Editing an antibody Fv against a DUF362 domain-containing protein

Target, a DUF362 domain-containing protein from a Thermoprotei archaeon: MSAVPVYICRRGRAESLAKRLSKTLSCELTVKKPLEFIREVLKGKPEYRLVLVKNVSTFLNSDYGEPLEALTWLKRAIRKLRESTIILEVGEFRLELPELTQVTVEGLPIGFRDWKGTRDLKEYYNIKPADCIRVIVT

Starting binder, with heavy (HC) and light (LC) chains each numbered sequentially: VH: QVQLVQSGAEVQKPGASVKVSCKASGYTFTSRSINWVRQATGQGLEWMGWMNMKRGNAGYAQKFQGRVTLTRNTSISTAYMELTSLRSEDTAVYYCATYDYYREDDGFPFDYWGQGTLVTVSS VL: DIQLTQSPSSLSASVGDSVTITCRASQGEIDEYAWYQQRPGKVPEVLIYAVSKLQSGVPSRFSGSGSGTDFTLTISSLQPEDVATYYCQKKFLALATFGQGTRLEIK

All structures and outcomes here are computed predictions, not measurements.

Round 1. Problem: LC F92 rests on target L35, I38, R39 and W73, and LC L93 on target F59, Y64, A70 and W73. Does LC F92D+L93V, in CDR-L3, strengthen the binder's hold? Solution: No, predicted binding gets weaker, and the starting design remains the current lead. The variant cannot be placed reliably on the target. A charge and a shorter side chain probably suit this largely hydrophobic patch poorly, though their effects cannot be separated.

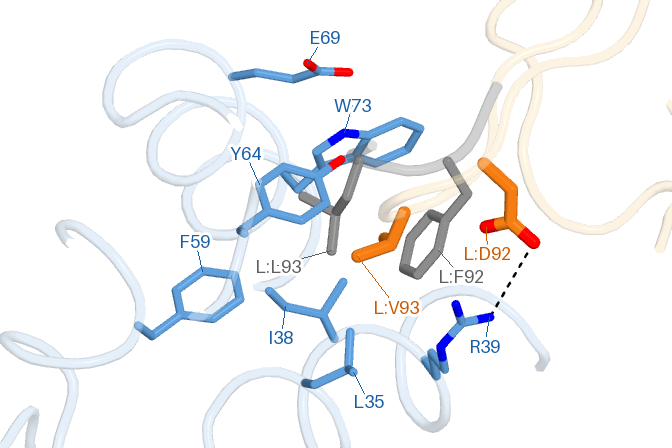
LC F92D+L93V with target L35, I38, R39, F59, Y64, E69 and W73, showing old side chains in gray, new ones in orange and target residues in blue. In every panel, a dashed line is a polar contact in that particular model; the description keeps to bonds found in a majority of the models.

Round 2. Problem: HC S33 (CDR-H1) touches target E66 and makes a backbone hydrogen bond to it, while HC R55 (CDR-H2) lies against target N61 and bonds to its backbone. Suppose HC S33R+R55L is introduced: what happens to binding? Solution: Predicted binding decreases sharply, and both edits are dropped. No dependable complex emerges. Arginine may crowd the space serine occupies, and leucine's side chain cannot donate a hydrogen bond.

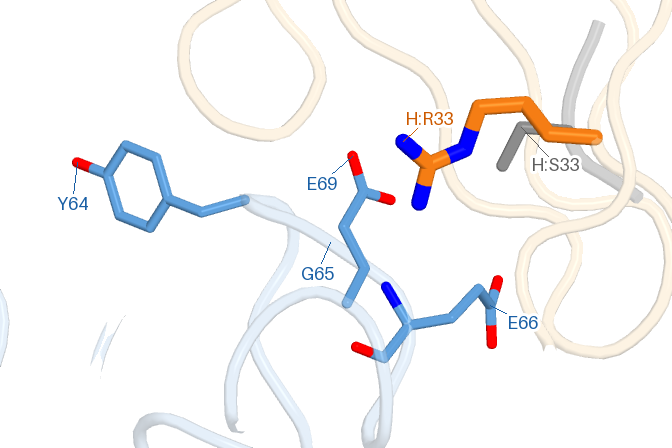
HC S33R with target Y64, G65, E66 and E69.

Round 3. Problem: In CDR-L1, LC G28 has no lasting target contact and LC D31 only grazes target W73. What happens when the binder carries LC G28F+D31L? Solution: Binding is predicted to stay about level, so the current lead stands. LC F28 reaches target K43, and LC L31 still grazes W73. LC E29 gains a salt bridge to target R39 and LC L93 meets target E69, but LC F92 loses target I38 and R39. Gains and losses plausibly cancel.

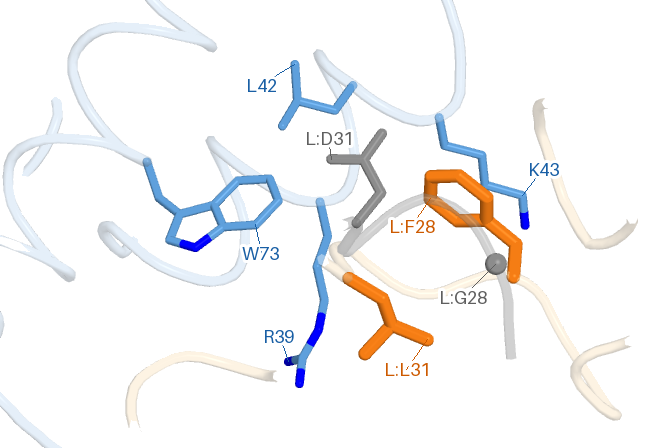
LC G28F+D31L with target R39, L42, K43 and W73, the old binder overlaid on the new pose.

Round 4. Problem: HC N57 (CDR-H2) hydrogen-bonds to target D63, and HC Y99 (CDR-H3) leans on target E66. How does HC N57L+Y99W stack up against the current lead? Solution: It falls behind in predicted binding and is set aside. Its placement is too uncertain to read contacts from. Leucine cannot keep the hydrogen bond and tryptophan may be too bulky, but this round cannot tell which matters.

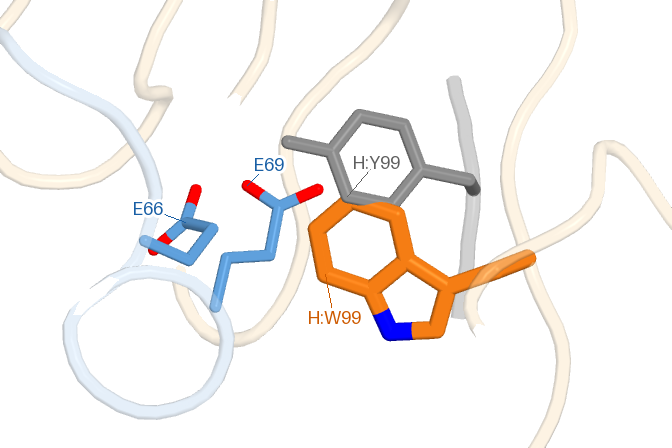
HC Y99W with target E66 and E69.

Round 5. Problem: HC M53 (CDR-H2) makes no consistent target contact, and LC D31 brushes target W73. Does HC M53P + LC D31G hurt or help? Solution: It helps predicted binding greatly and becomes the current lead. Neither edited residue gains a contact. Elsewhere, HC D106 forms a salt bridge with target R79, and HC Y99 moves from target E66 to E69. HC S33 loses its backbone bond to target E66, and LC I30 leaves target W73. These changes do not readily explain so large a gain. Proline restricts the backbone and glycine frees it, so either may favor a better-fitting loop shape.

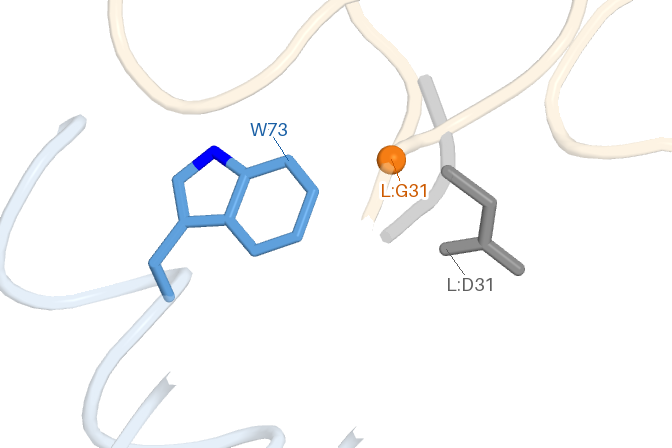
LC D31G with target W73.

Round 6. Problem: HC F108 (CDR-H3) sits against target E69 and T72, and LC F92 against target L35, I38, R39 and W73. Does HC F108Y + LC F92S strengthen binding? Solution: No, modelled binding gets much weaker, and the pair is discarded. No trustworthy bound arrangement is found. Serine gives up a ring spanning four target residues, a likely cost, although tyrosine's added hydroxyl could also interfere.

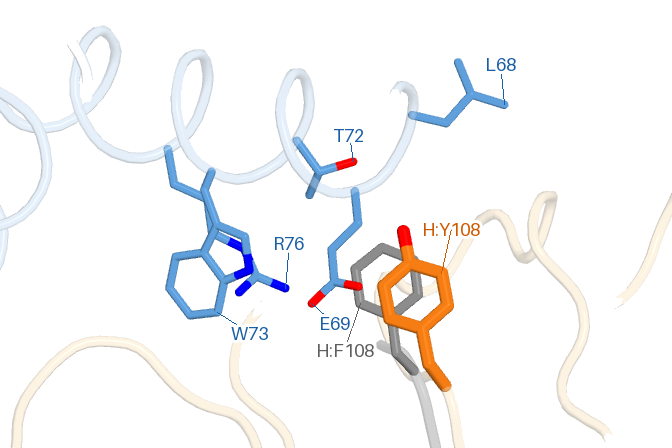
HC F108Y with target L68, E69, T72, W73 and R76.

Round 7. Problem: HC I34 (CDR-H1) has no regular target partner, while HC Y102 (CDR-H3) touches target L68. If HC I34L+Y102N is introduced, what happens to binding? Solution: Predicted binding roughly stays put, and the current lead is kept. HC L34 also lacks a partner, and HC N102 still touches target L68, suggesting that this contact needs no aromatic ring.

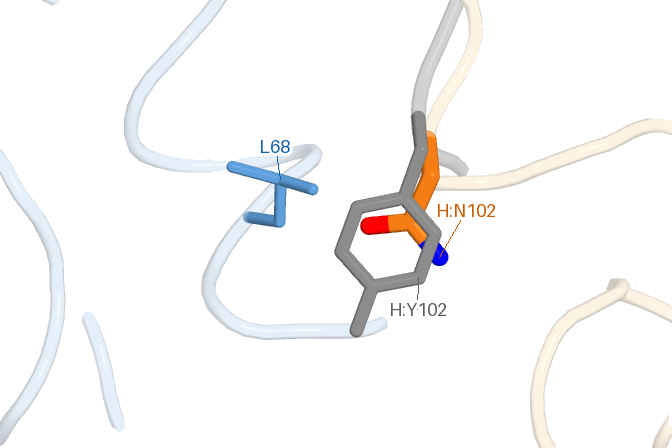
HC Y102N with target L68.

Round 8. Problem: HC D106 (CDR-H3) has a backbone hydrogen bond to target R76 and a salt bridge with R79, and LC G28 skims target K43. What happens with HC D106I + LC G28E? Solution: Binding is expected to stay about level, so neither edit is kept. HC I106 disengages, while LC E28 gains a backbone bond to target K43. HC E104 picks up target T72 and R76, HC R55 trades its bond to target N61 for contact with P67, and LC F92 loses target R39. The new contacts may compensate for the lost ones.

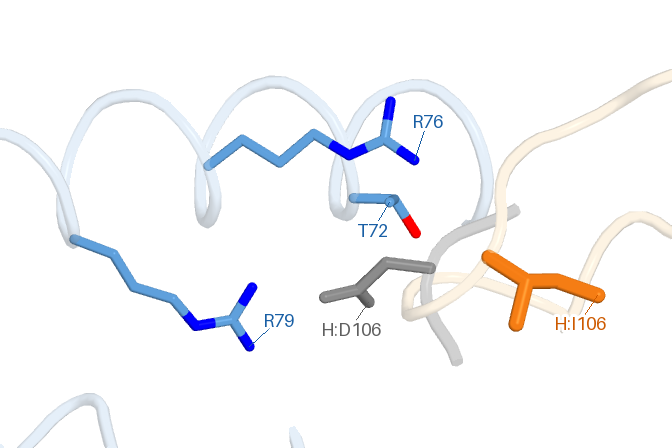
HC D106I with target T72, R76 and R79.

Round 9. Problem: HC D106 engages target R76 and R79, and LC K91 (CDR-L3) forms a salt bridge with target E69. How does HC D106E + LC K91R compare with the current lead? Solution: It is roughly level in predicted binding and is not adopted. Both salt bridges survive, presumably because both charges do. HC E106 also touches target T72, while LC A94 loses its backbone bond to target Y64.

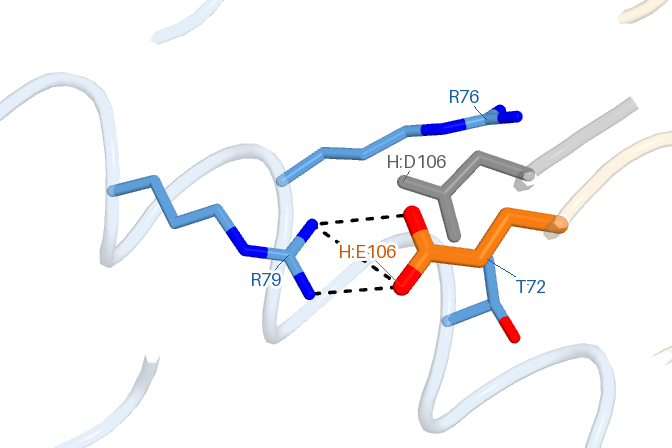
HC D106E with target T72, R76 and R79.

Round 10. Problem: HC Y101 (CDR-H3) rests on target E66, and LC F92 on target L35, I38, R39 and W73. Does HC Y101D + LC F92M hurt or help? Solution: It hurts predicted binding, so the current lead stays. The binder shifts, HC D101 loses contact, and LC M92 retains only target W73. Among other changes, HC Y99 switches its hydrogen bond from target E69 to E66, and HC D106 loses its salt bridge. Methionine may cover the patch less well than a ring, and target E66 may repel the aspartate.

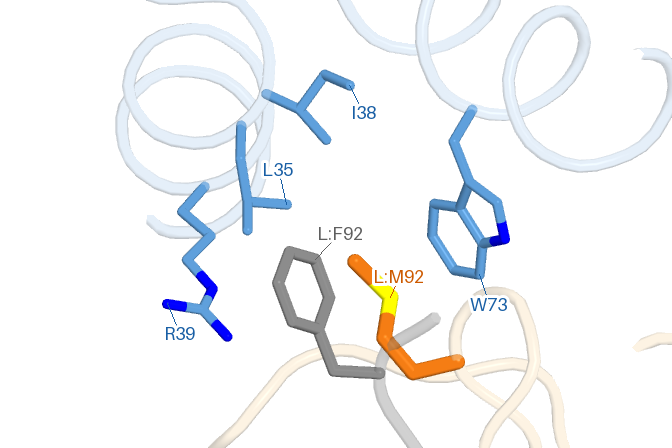
LC F92M with target L35, I38, R39 and W73.

Round 11. Problem: LC E32 (CDR-L1) touches target W73 and pairs with R76, while LC F92 covers target L35, I38, R39 and W73. Does LC E32K+F92Y strengthen the binder's hold? Solution: No, computed binding gets far weaker, and the edits are dropped. The bound position is left unresolved. Lysine probably turns attraction to target R76 into repulsion, and tyrosine's hydroxyl may be hard to bury.

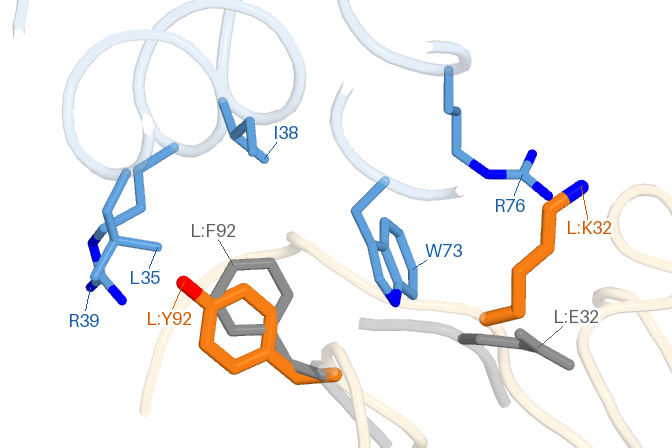
LC E32K+F92Y with target L35, I38, R39, W73 and R76.

Round 12. Problem: HC Y99 touches and hydrogen-bonds to target E69, and LC E32 engages target W73 and R76. Suppose HC Y99I + LC E32D is introduced: what happens? Solution: Predicted binding increases, making this the current lead. HC I99 has no stable contact, while LC D32 keeps both partners, salt bridge included. HC S33 regains its backbone bond to target E66 and adds a second hydrogen bond as HC N52 loses its own. HC Y102 and D106 release target L68 and R79, respectively. The smaller HC I99 may let target E66 settle against HC S33, or the shorter acid may fit better.

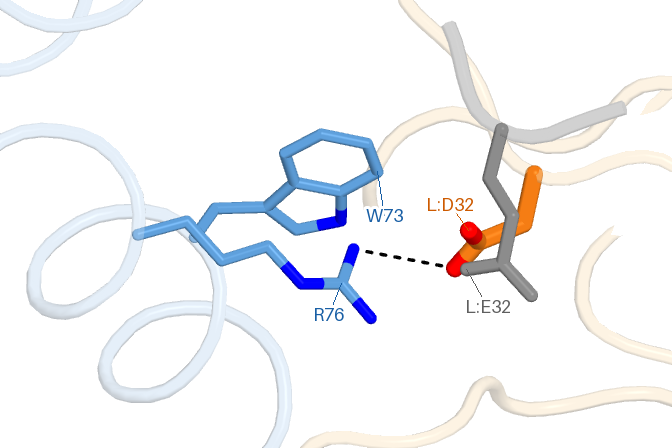
LC E32D with target W73 and R76.

Round 13. Problem: HC N57 hydrogen-bonds to target D63, and HC E104 (CDR-H3) just reaches target L68. What happens when the binder carries HC N57L+E104R? Solution: Modelled binding stays about level, leaving the current lead in place. HC L57 only grazes target D63, and HC R104 finds no partner. The hydrogen bond thus seems dispensable, which points toward HC Y99W as the trouble in round 4, although the background differs.

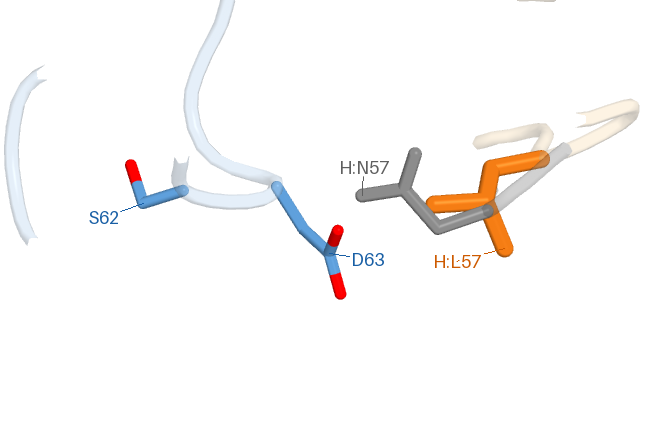
HC N57L with target S62 and D63.

Round 14. Problem: HC S33 makes two hydrogen bonds to target E66, and HC F108 spans target L68, E69 and T72. How does HC S33T+F108L stack up against the current lead? Solution: It is far behind in predicted binding and is discarded. HC T33 merely brushes target G65 and E66, and HC L108 keeps only target E69. The LC also loses interactions with target K43, F59 and Y64. Threonine's extra methyl may spoil a close fit, and leucine probably covers less of the helix.

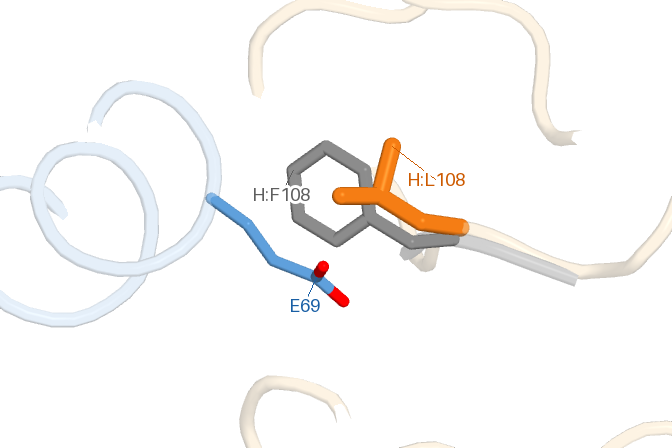
HC F108L with target E69, the old binder overlaid on the new pose.

Round 15. Problem: HC E104 lightly touches target L68, and LC K91 pairs with target E69. Does HC E104G + LC K91Y hurt or help? Solution: It hurts computed binding and is not kept. HC G104 has no steady partner, and LC Y91 touches and hydrogen-bonds to target E69 without a salt bridge. LC F92 loses target I38, and LC L93 loses target F59 and A70. Since arginine is tolerated at LC 91, the lost charge or added ring is a plausible cause, though glycine could also loosen CDR-H3.

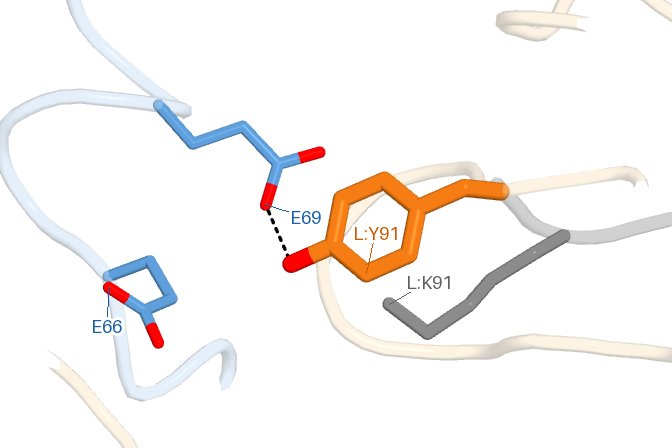
LC K91Y with target E66 and E69.

Round 16. Problem: HC N57 bonds to target D63, and HC E104 skims target L68. Does HC N57D+E104A strengthen binding? Solution: No, predicted binding gets weaker, and the current lead stands. Neither new residue holds a contact. HC W50 loses target D63 and HC S33 loses both bonds to target E66, while HC N52, Y102 and D106 recover the contacts lost in round 12. Because neutral leucine is tolerated at HC 57, repulsion from target D63 is a likely reason, but the alanine may contribute.

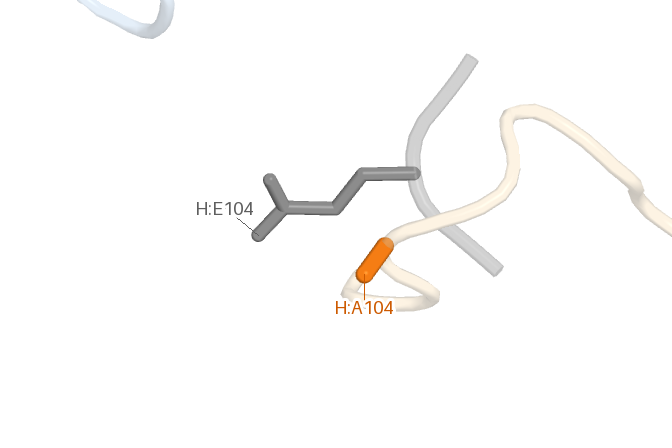
HC E104A, the old binder overlaid on the new pose, with no target residue near enough to draw.

The best design comes from round 12 and carries HC M53P+Y99I and LC D31G+E32D. Its predicted binding is far better than the starting design's, with moderate confidence in the modelled interface.

Final binder: VH: QVQLVQSGAEVQKPGASVKVSCKASGYTFTSRSINWVRQATGQGLEWMGWMNPKRGNAGYAQKFQGRVTLTRNTSISTAYMELTSLRSEDTAVYYCATIDYYREDDGFPFDYWGQGTLVTVSS VL: DIQLTQSPSSLSASVGDSVTITCRASQGEIGDYAWYQQRPGKVPEVLIYAVSKLQSGVPSRFSGSGSGTDFTLTISSLQPEDVATYYCQKKFLALATFGQGTRLEIK

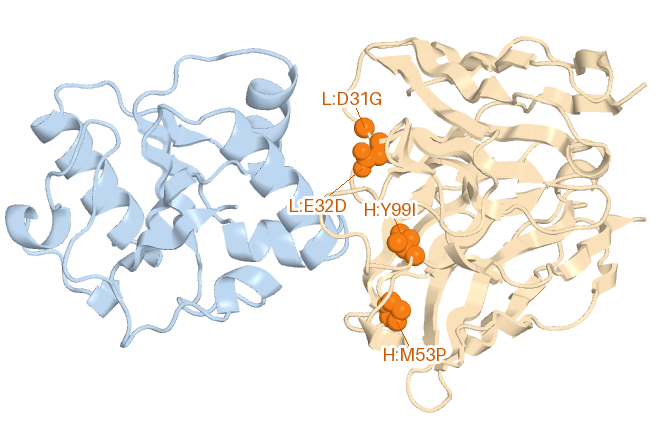
The whole final complex, with the target in pale blue, the binder in pale orange and side chains that differ from the start as orange spheres.

Since every edit comes paired, the preferences at single positions are inferences. The predictions favor hydrophobic cover for the target's helices: phenylalanine at LC 92 and leucine at LC 93 around target W73, and phenylalanine at HC 108 across target L68, E69 and T72. They also favor an acid at LC 32 facing target R76, lysine or arginine at LC 91 facing target E69, and a small serine at HC 33 bonding to target E66. HC P53, HC I99 and LC G31 accompany the gains with little direct contact, perhaps by shaping the loops. HC 34, 102 and 106 and LC 28 appear tolerant.

The predictions disfavor like charges facing each other, as with lysine at LC 32 or aspartate at HC 57 or 101. They also argue against added bulk at HC 33 or 99 and against replacing either key phenylalanine, even with a similar residue.